The target was a bacterial TonB-dependent receptor-like beta-barrel domain-containing protein.

Target sequence: MSDQIDRASVRTTLTYKILPTLSAGIEYNPRAGQVSPLANWLAVAETEHRPALILGTSSDRIGTPSGQSFYATLSKNLRRETKLPIAPYAGVAYGTYEDRLRPIGGLNIGFTEAASSLIVFDGVHVHPMLNFSYKRHIFSFILVGGRDPGVSYSITF

Starting binder: GHWTFHVDVISDPDNPGTVILEVEESDDGRSVHLVIQYDDDDGRTVTVTIDVEMDEDGNLTVGLRIHQ

Structure prediction before any mutation:
Amino acid sequence: MSDQIDRASVRTTLTYKILPTLSAGIEYNPRAGQVSPLANWLAVAETEHRPALILGTSSDRIGTPSGQSFYATLSKNLRRETKLPIAPYAGVAYGTYEDRLRPIGGLNIGFTEAASSLIVFDGVHVHPMLNFSYKRHIFSFILVGGRDPGVSYSITF
Amino acid sequence: GHWTFHVDVISDPDNPGTVILEVEESDDGRSVHLVIQYDDDDGRTVTVTIDVEMDEDGNLTVGLRIHQ
């Protein structure tokens, strides 16, 4: 990790679902004093035979002091094909801090209706996560880079 | 549409202390109050309080305060 990861200590986001396929918002990092735009667009919906295509932007990867990421991913639910509750994704992200295009990917594992794991590769590090949902609340535990523990919380109004 | 509020708190690798997240939802479900505590580089406890509220007209307000 860098000597100072000010943006990673606390990150808040507020997003609005403009369309069923499009959300947008902002991120604020109070320790770093930075605001970044967010957008996530489901450009092509998943079908039985075709992965979903998602395009978006967010603050740059965890471990950078500043910057914006622009990403494109393909994802598919593979429960039917594997008989396991898994859904991988793979794609690319361009990050302005390092001015570089990187491969990215991840794997969602659905243990129950309320509990899942997400393993994220951001092009540099792997971040395992455990997610627990209760009604409109989502609580998560994350190991940033497999080392630095964190917690997160999400609520939808 | 609808609004989603999200917060992450990651421990500092140079000061690996306890990270606490407390959430309280109002009885009517229109607001949540969050208290986040972690230790900074100097070992001092940082408290972040966040209040998220939606009024009857669908307006969302977010208040965030940081204390050391």

All structures and binding outcomes here are computed predictions, with no affinity measurements behind them.

## Variant 1

G1Y/T4F/V7F changed the binder's first strand and tip. G1 had grazed target Y16 and K17, T4 had hydrogen-bonded to target T156, and V7 had rested against target T12. On a quick computational pass, the swaps seemed to hurt binding.

F4 and F7 kept their backbone pairing and leaned on target S154 and V10, while Y1 made only glancing contact. Phenylalanine lacks threonine's hydroxyl, so losing the T156 bond may have contributed.

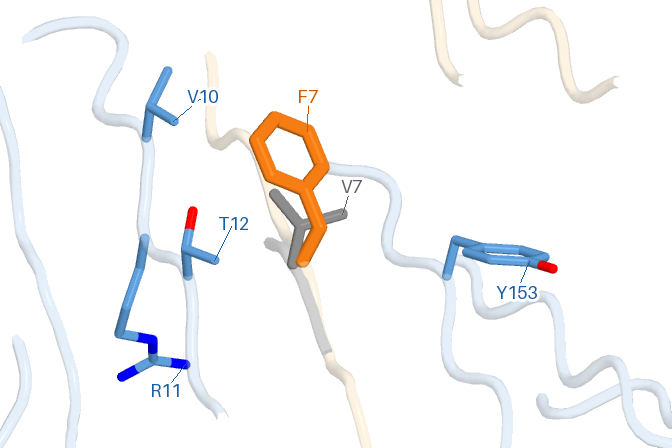
V7F with target V10, R11, T12 and Y153; close-ups show the old side chain in gray, the new in orange and target residues in blue. Each close-up shows one of several predicted models, with close polar atoms joined by dashes; some don't hold up in repeat predictions, and the text doesn't count them.

## Variant 2

V23K/Y38W/L64M replaced residues in three strands that had touched target F139 and Y153 (V23), V10 (Y38) and Y28 (L64). The variant was predicted to underperform the baseline.

W38 additionally reached target P30 and R31, and M64 reached T12. However, K23 lost target F139, and binder E25 and D41 lost their salt bridges. A charge probably suited that aromatic patch poorly.

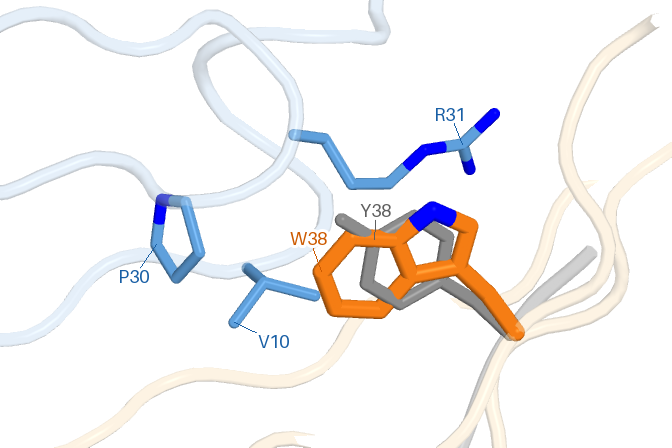
Y38W with target V10, P30 and R31, the old binder overlaid on the new pose.

## Variant 3

In T4P/L21K/E25Q, the binder's T4 had paired with the backbone of target T15, L21 had contacted target V151, and E25 had bonded to target R136 and H137. Under these swaps, the predicted interface became far weaker.

No reliable bound arrangement emerged. Proline lacks the amide hydrogen used in strand pairing, lysine brought charge to a nonpolar contact, and glutamine cannot form a salt bridge; any could have been responsible.

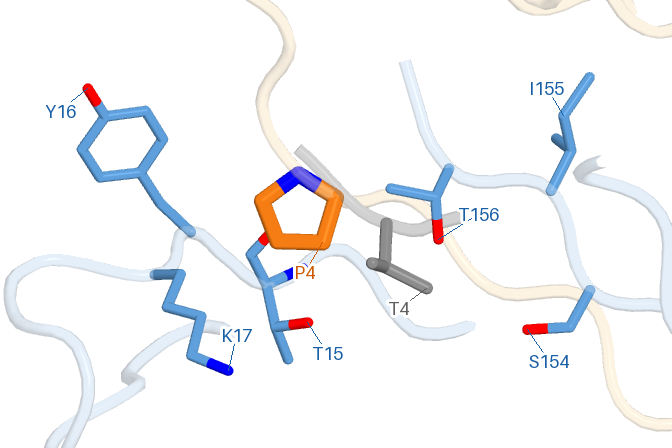
T4P overlaid on the earlier design's pose, with target T15–K17 and S154–T156.

## Variant 4

P13R/V62R replaced a loop proline lying against target D148 and a fifth-strand valine that brushed target L14. In our computational screen, the pair weakened binding greatly.

R13 sat against target R147, where like charges presumably repelled. R62 found no lasting partner and may have put charge into otherwise nonpolar surroundings.

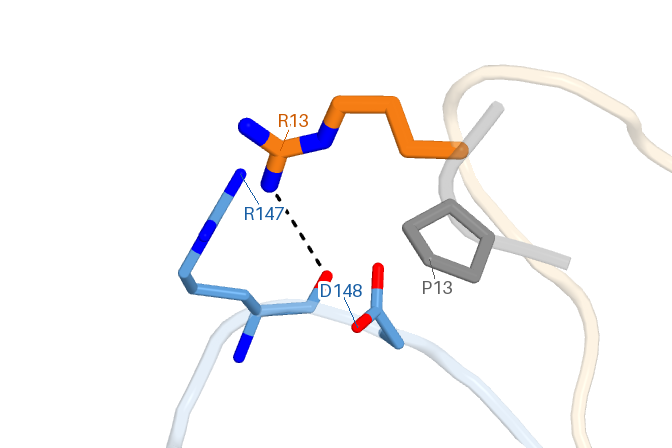
P13R with target R147 and D148.

## Variant 5

H2L/E25L removed two polar side chains. H2 had lain against target K17 and T156, while E25 had a salt bridge to target R136 and a hydrogen bond to H137. The swaps seemed to diminish predicted affinity sharply.

L2 kept its backbone pairing and touched target Y16, and L25 met target Y134 and H137. Both of the glutamate's polar bonds disappeared, and nonpolar contact apparently did not compensate.

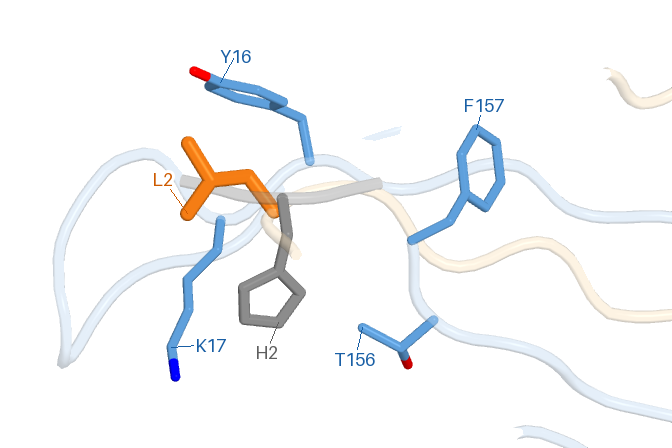
H2L with target Y16, K17, T156 and F157.

## Variant 6

V19I/R30L/L60E altered two loop residues with marginal contacts, V19 to target V151 and R30 to target R136 and F157. L60, in the fifth strand, had pressed against target L14 and F157. With these swaps, the complex was expected to be much less stable.

I19 settled against target V151, and L30 had no persistent contact. E60 left the hydrophobic patch for target R136 and H137, while binder E25 lost its salt bridge. The new glutamate probably sacrificed packing only to compete for an existing partner.

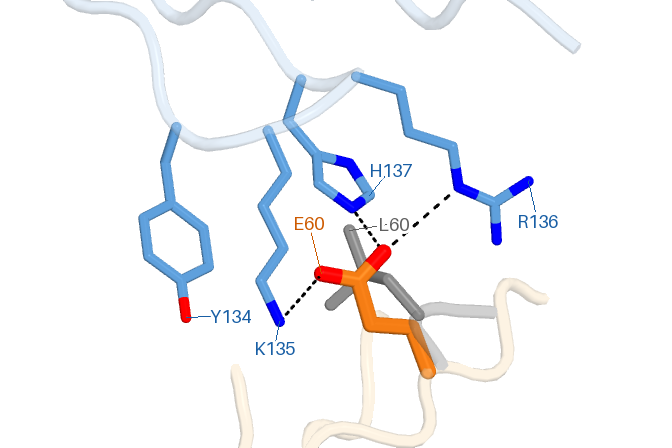
L60E with target Y134–H137, the old binder overlaid on the new pose.

## Variant 7

L21M/V32L/L34M exchanged hydrophobic residues in the second and third strands that had touched target V151, I155 and Y153, respectively. A first look at the prediction suggested that binding suffered.

All three kept their partners, and M21 and L32 also reached target Y153. Crowding around that ring was possible, but the contacts offered no clear explanation.

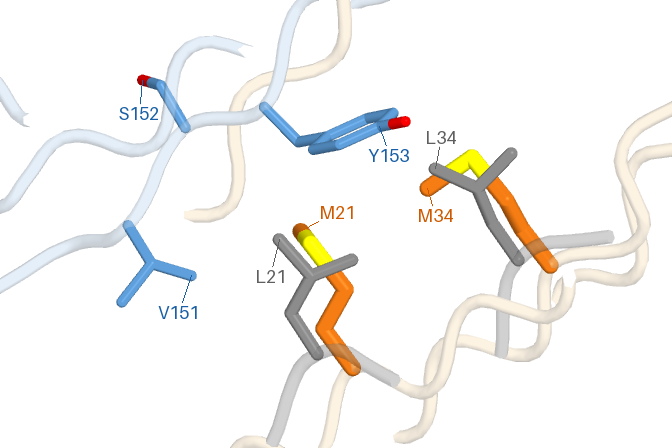
L21M and L34M with target V151, S152 and Y153.

## Variant 8

V7T/S11K/V52L changed two first-strand residues and one in the fourth. V7 had rested on target T12, the S11 side chain had hydrogen-bonded to the backbone of target P149, and V52 had touched target F157. The variant outperformed the baseline in the prediction, and all three swaps were carried forward.

T7 added hydrogen bonds to target T12 and the R11 backbone. K11 lost the serine's bond but kept backbone pairing, and L52 stayed on target F157. Threonine plausibly helped by offering a hydroxyl with valine's strand-friendly shape, though no swap was tested alone.

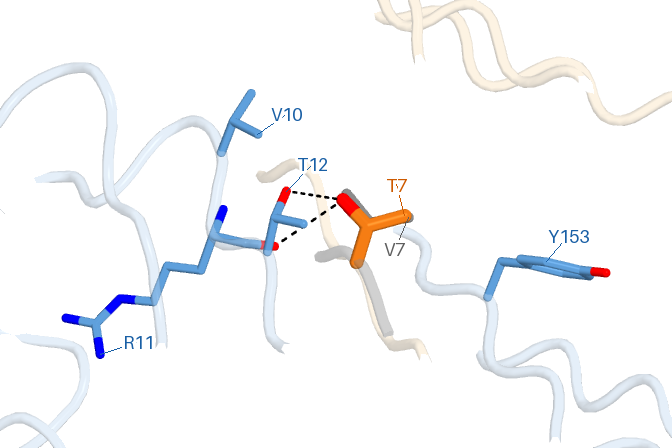
V7T with target V10, R11, T12 and Y153.

## Variant 9

In I10T/L21M/L64Q, the binder's I10 had contacted target V144 and D148, L21 target V151 and S152, and L64 target Y28. With these changes, the modelled interface grew weaker.

T10 hydrogen-bonded to the backbone of target A8, M21 added target F139 and Y153, and Q64 traded target Y28 for a hydrogen bond to T12. The new bonds may not have repaid the hydrophobic surface given up at positions 10 and 64.

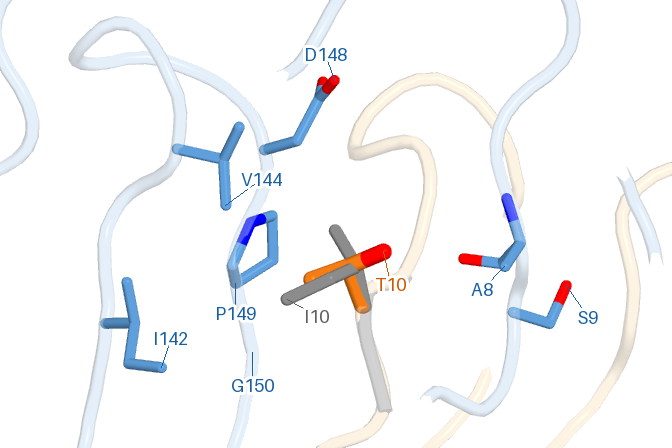
I10T with target A8, S9, I142, V144 and D148–G150.

## Variant 10

D12E/Y38N/M54L involved a loop aspartate with no regular partner, a tyrosine covering target V10 and a methionine against target F157. Our screen predicted weaker binding.

L54 kept the F157 contact, but N38 no longer reached target V10, and E12 came near target D6. Both the lost aromatic cover and acid–acid repulsion were plausible causes.

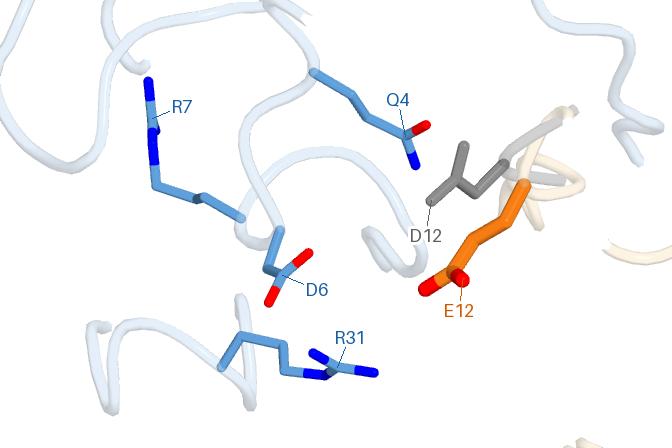
D12E with target Q4, D6, R7 and R31.

## Variant 11

I10F/L21M replaced the isoleucine beside target V144 and D148 and the leucine beside target V151 and S152. The pair appeared to lower computed affinity.

F10 spread over target A8, S9, I62, I142 and V144, and M21 again added target F139 and Y153. Binder V9 lost target V10, however, and binder D41 lost its salt bridge to target R31. The ring may have been too bulky to leave the surrounding fit undisturbed.

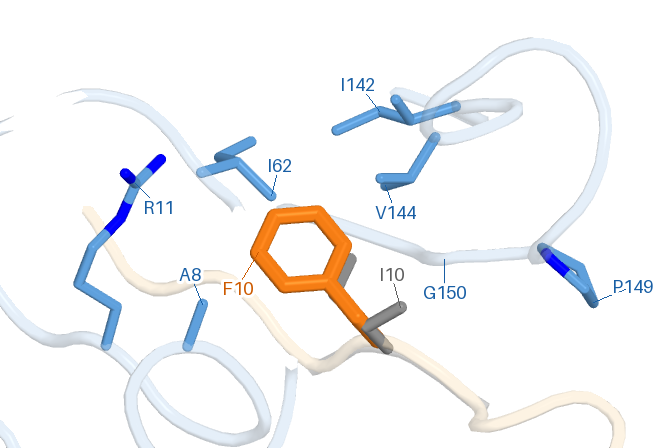
I10F with target A8, R11, I62, I142, V144, P149 and G150.

## Variant 12

P13D/I50F/M54I changed the loop proline next to target D148 and two fourth-strand residues: I50, which skimmed target T12, and M54, which touched target F157. The resulting complex was predicted to be about as stable as before, and the baseline was kept.

D13 formed a salt bridge with target R147 but also approached the acidic target D3. F50 lay against target T12, and I54 retained F157. Gains and costs may have cancelled.

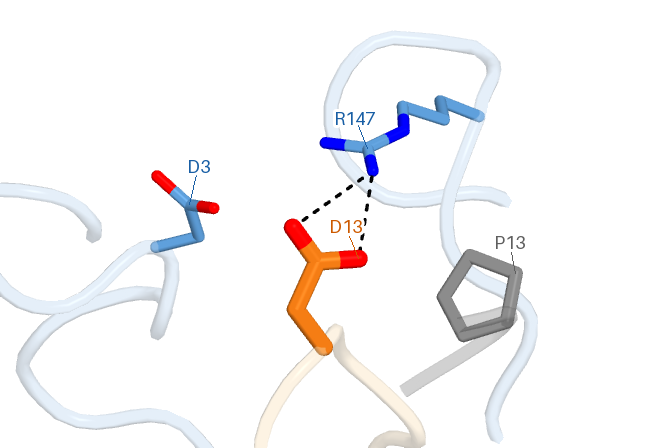
P13D with target D3 and R147, the old binder overlaid on the new pose.

## Variant 13

F5I/H6F/I10L fell entirely within the first strand. F5 had touched target T12 and I155, H6 had hydrogen-bonded to target S154, and I10 had touched target V144 and D148. A quick computed comparison suggested that binding was badly hurt.

Backbone pairing survived, but I5 lost side-chain contact with target I155, F6 lay on target S152 and S154 without the hydrogen bond, and L10 lost target D148. This strand apparently needed well-fitting side chains as well as its backbone bonds.

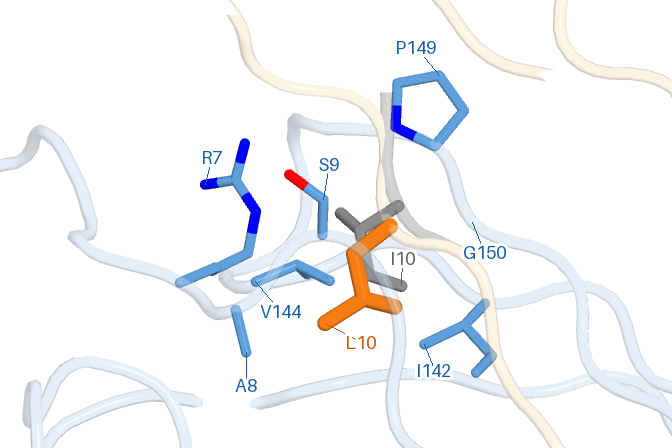
I10L with target R7–S9, I142, V144, P149 and G150.

## Variant 14

W3L/F5Q/Y38F replaced three aromatics. W3 had spanned target L14, T15 and Y16, F5 had contacted target T12 and I155, and Y38 had covered target V10. The variant was predicted to fall far short of the baseline.

Of those three partners, L3 kept only target Y16. Q5 hydrogen-bonded to target T12 and touched L14 but no longer packed against I155, while F38 kept target V10 and added R31. Losing the two first-strand rings was the likeliest cause.

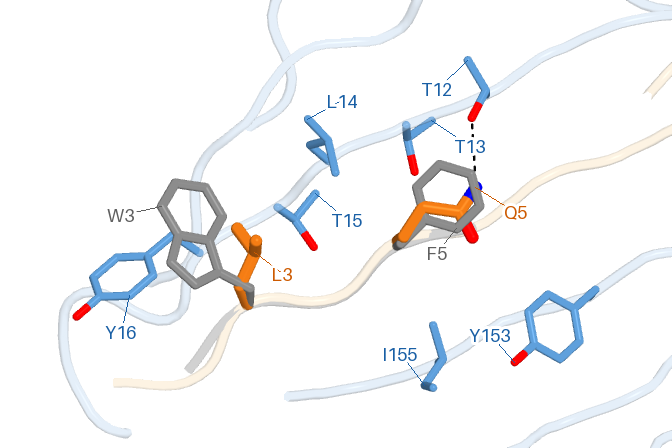
F5Q and W3L with target T12–Y16, Y153 and I155.

## Variant 15

In T7R/I10F/L21V, the binder's T7 had hydrogen-bonded to target R11 and T12, I10 had met target V144 and D148, and L21 had met target V151 and S152. Under this combination, the interface was computed to be much weaker.

The binder could not be placed with confidence. F10 had docked in variant 11, so suspicion fell on fitting a long, charged arginine into threonine's space, possibly compounded by the shorter V21.

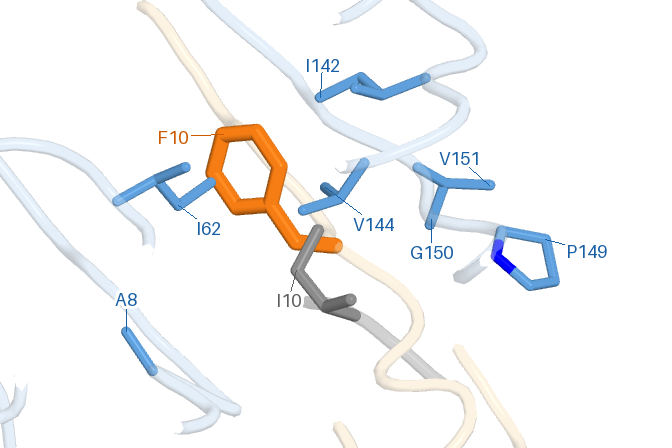
I10F overlaid on the earlier design's pose, with target A8, I62, I142, V144 and P149–V151.

## Variant 16

N15I/V19I/L21M changed two loop residues without consistent target contacts, plus the leucine touching target V151 and S152. In our screen, the swaps were predicted to strengthen binding, and all three entered the baseline.

I15 still had no stable partner, I19 reached target G150 and V151, and M21 added target F139 and Y153. Together, I19 and M21 probably covered this hydrophobic surface more fully. Each had also appeared in poorer variants, so neither guaranteed a gain.

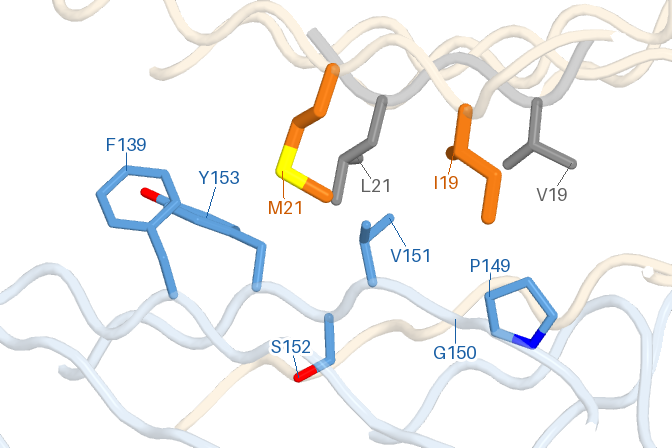
L21M and V19I with target F139 and P149–Y153.

## Variant 17

Y38W/M54L replaced the third-strand tyrosine on target V10 and the fourth-strand methionine on target F157. The pair seemed to enhance predicted affinity, and both swaps were kept.

W38 and L54 held the same partners, while binder I10 gained target I62 and binder W3 lost target T15. A broader ring and a less flexible side chain may have fitted more snugly, but the contacts did not settle it. The setbacks in variants 2 and 10, each containing one of these swaps, may have come from the accompanying changes.

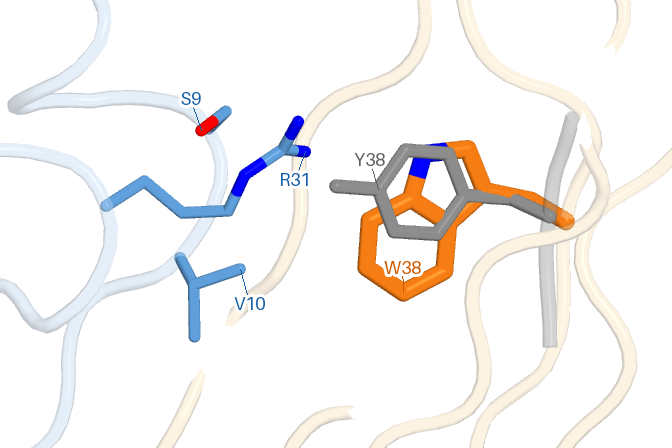
Y38W with target S9, V10 and R31.

## What the target favored

The best design was variant 17, carrying V7T/S11K/N15I/V19I/L21M/Y38W/V52L/M54L. It had a confidently modelled interface and was predicted to bind far better than the start.

Final binder: GHWTFHTDVIKDPDIPGTIIMEVEESDDGRSVHLVIQWDDDDGRTVTVTIDLELDEDGNLTVGLRIHQ

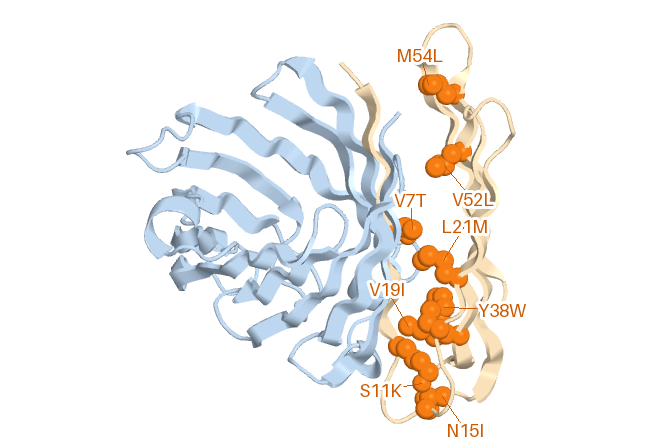
The final complex, with the target pale blue, the binder pale orange and side chains changed from the start as orange spheres.

The predictions favored a first strand, binder residues 2–11, that paired through its backbone with target S9–K17 on one side and P149–F157 on the other. Along it they favored aromatics at 3 and 5, threonine at 4 and 7, and isoleucine at 10. Acids at binder 8 and 25 supplied salt bridges to target R11 and R136.

Elsewhere they favored hydrophobic side chains: binder 19, 21, 23, 32 and 34 over target F139, V151 and Y153; a large aromatic at 38 on target V10; and leucines at 52, 54 and 60 around target F157 and at 64 on target Y28.

Since swaps always came in groups, the warnings remained inferences. The predictions argued against proline in the pairing strand, charges on the hydrophobic patches, bulky residues at binder 7, arginine facing target R147, and removing the acid at binder 25. Extra contacts alone did not reliably improve predicted binding.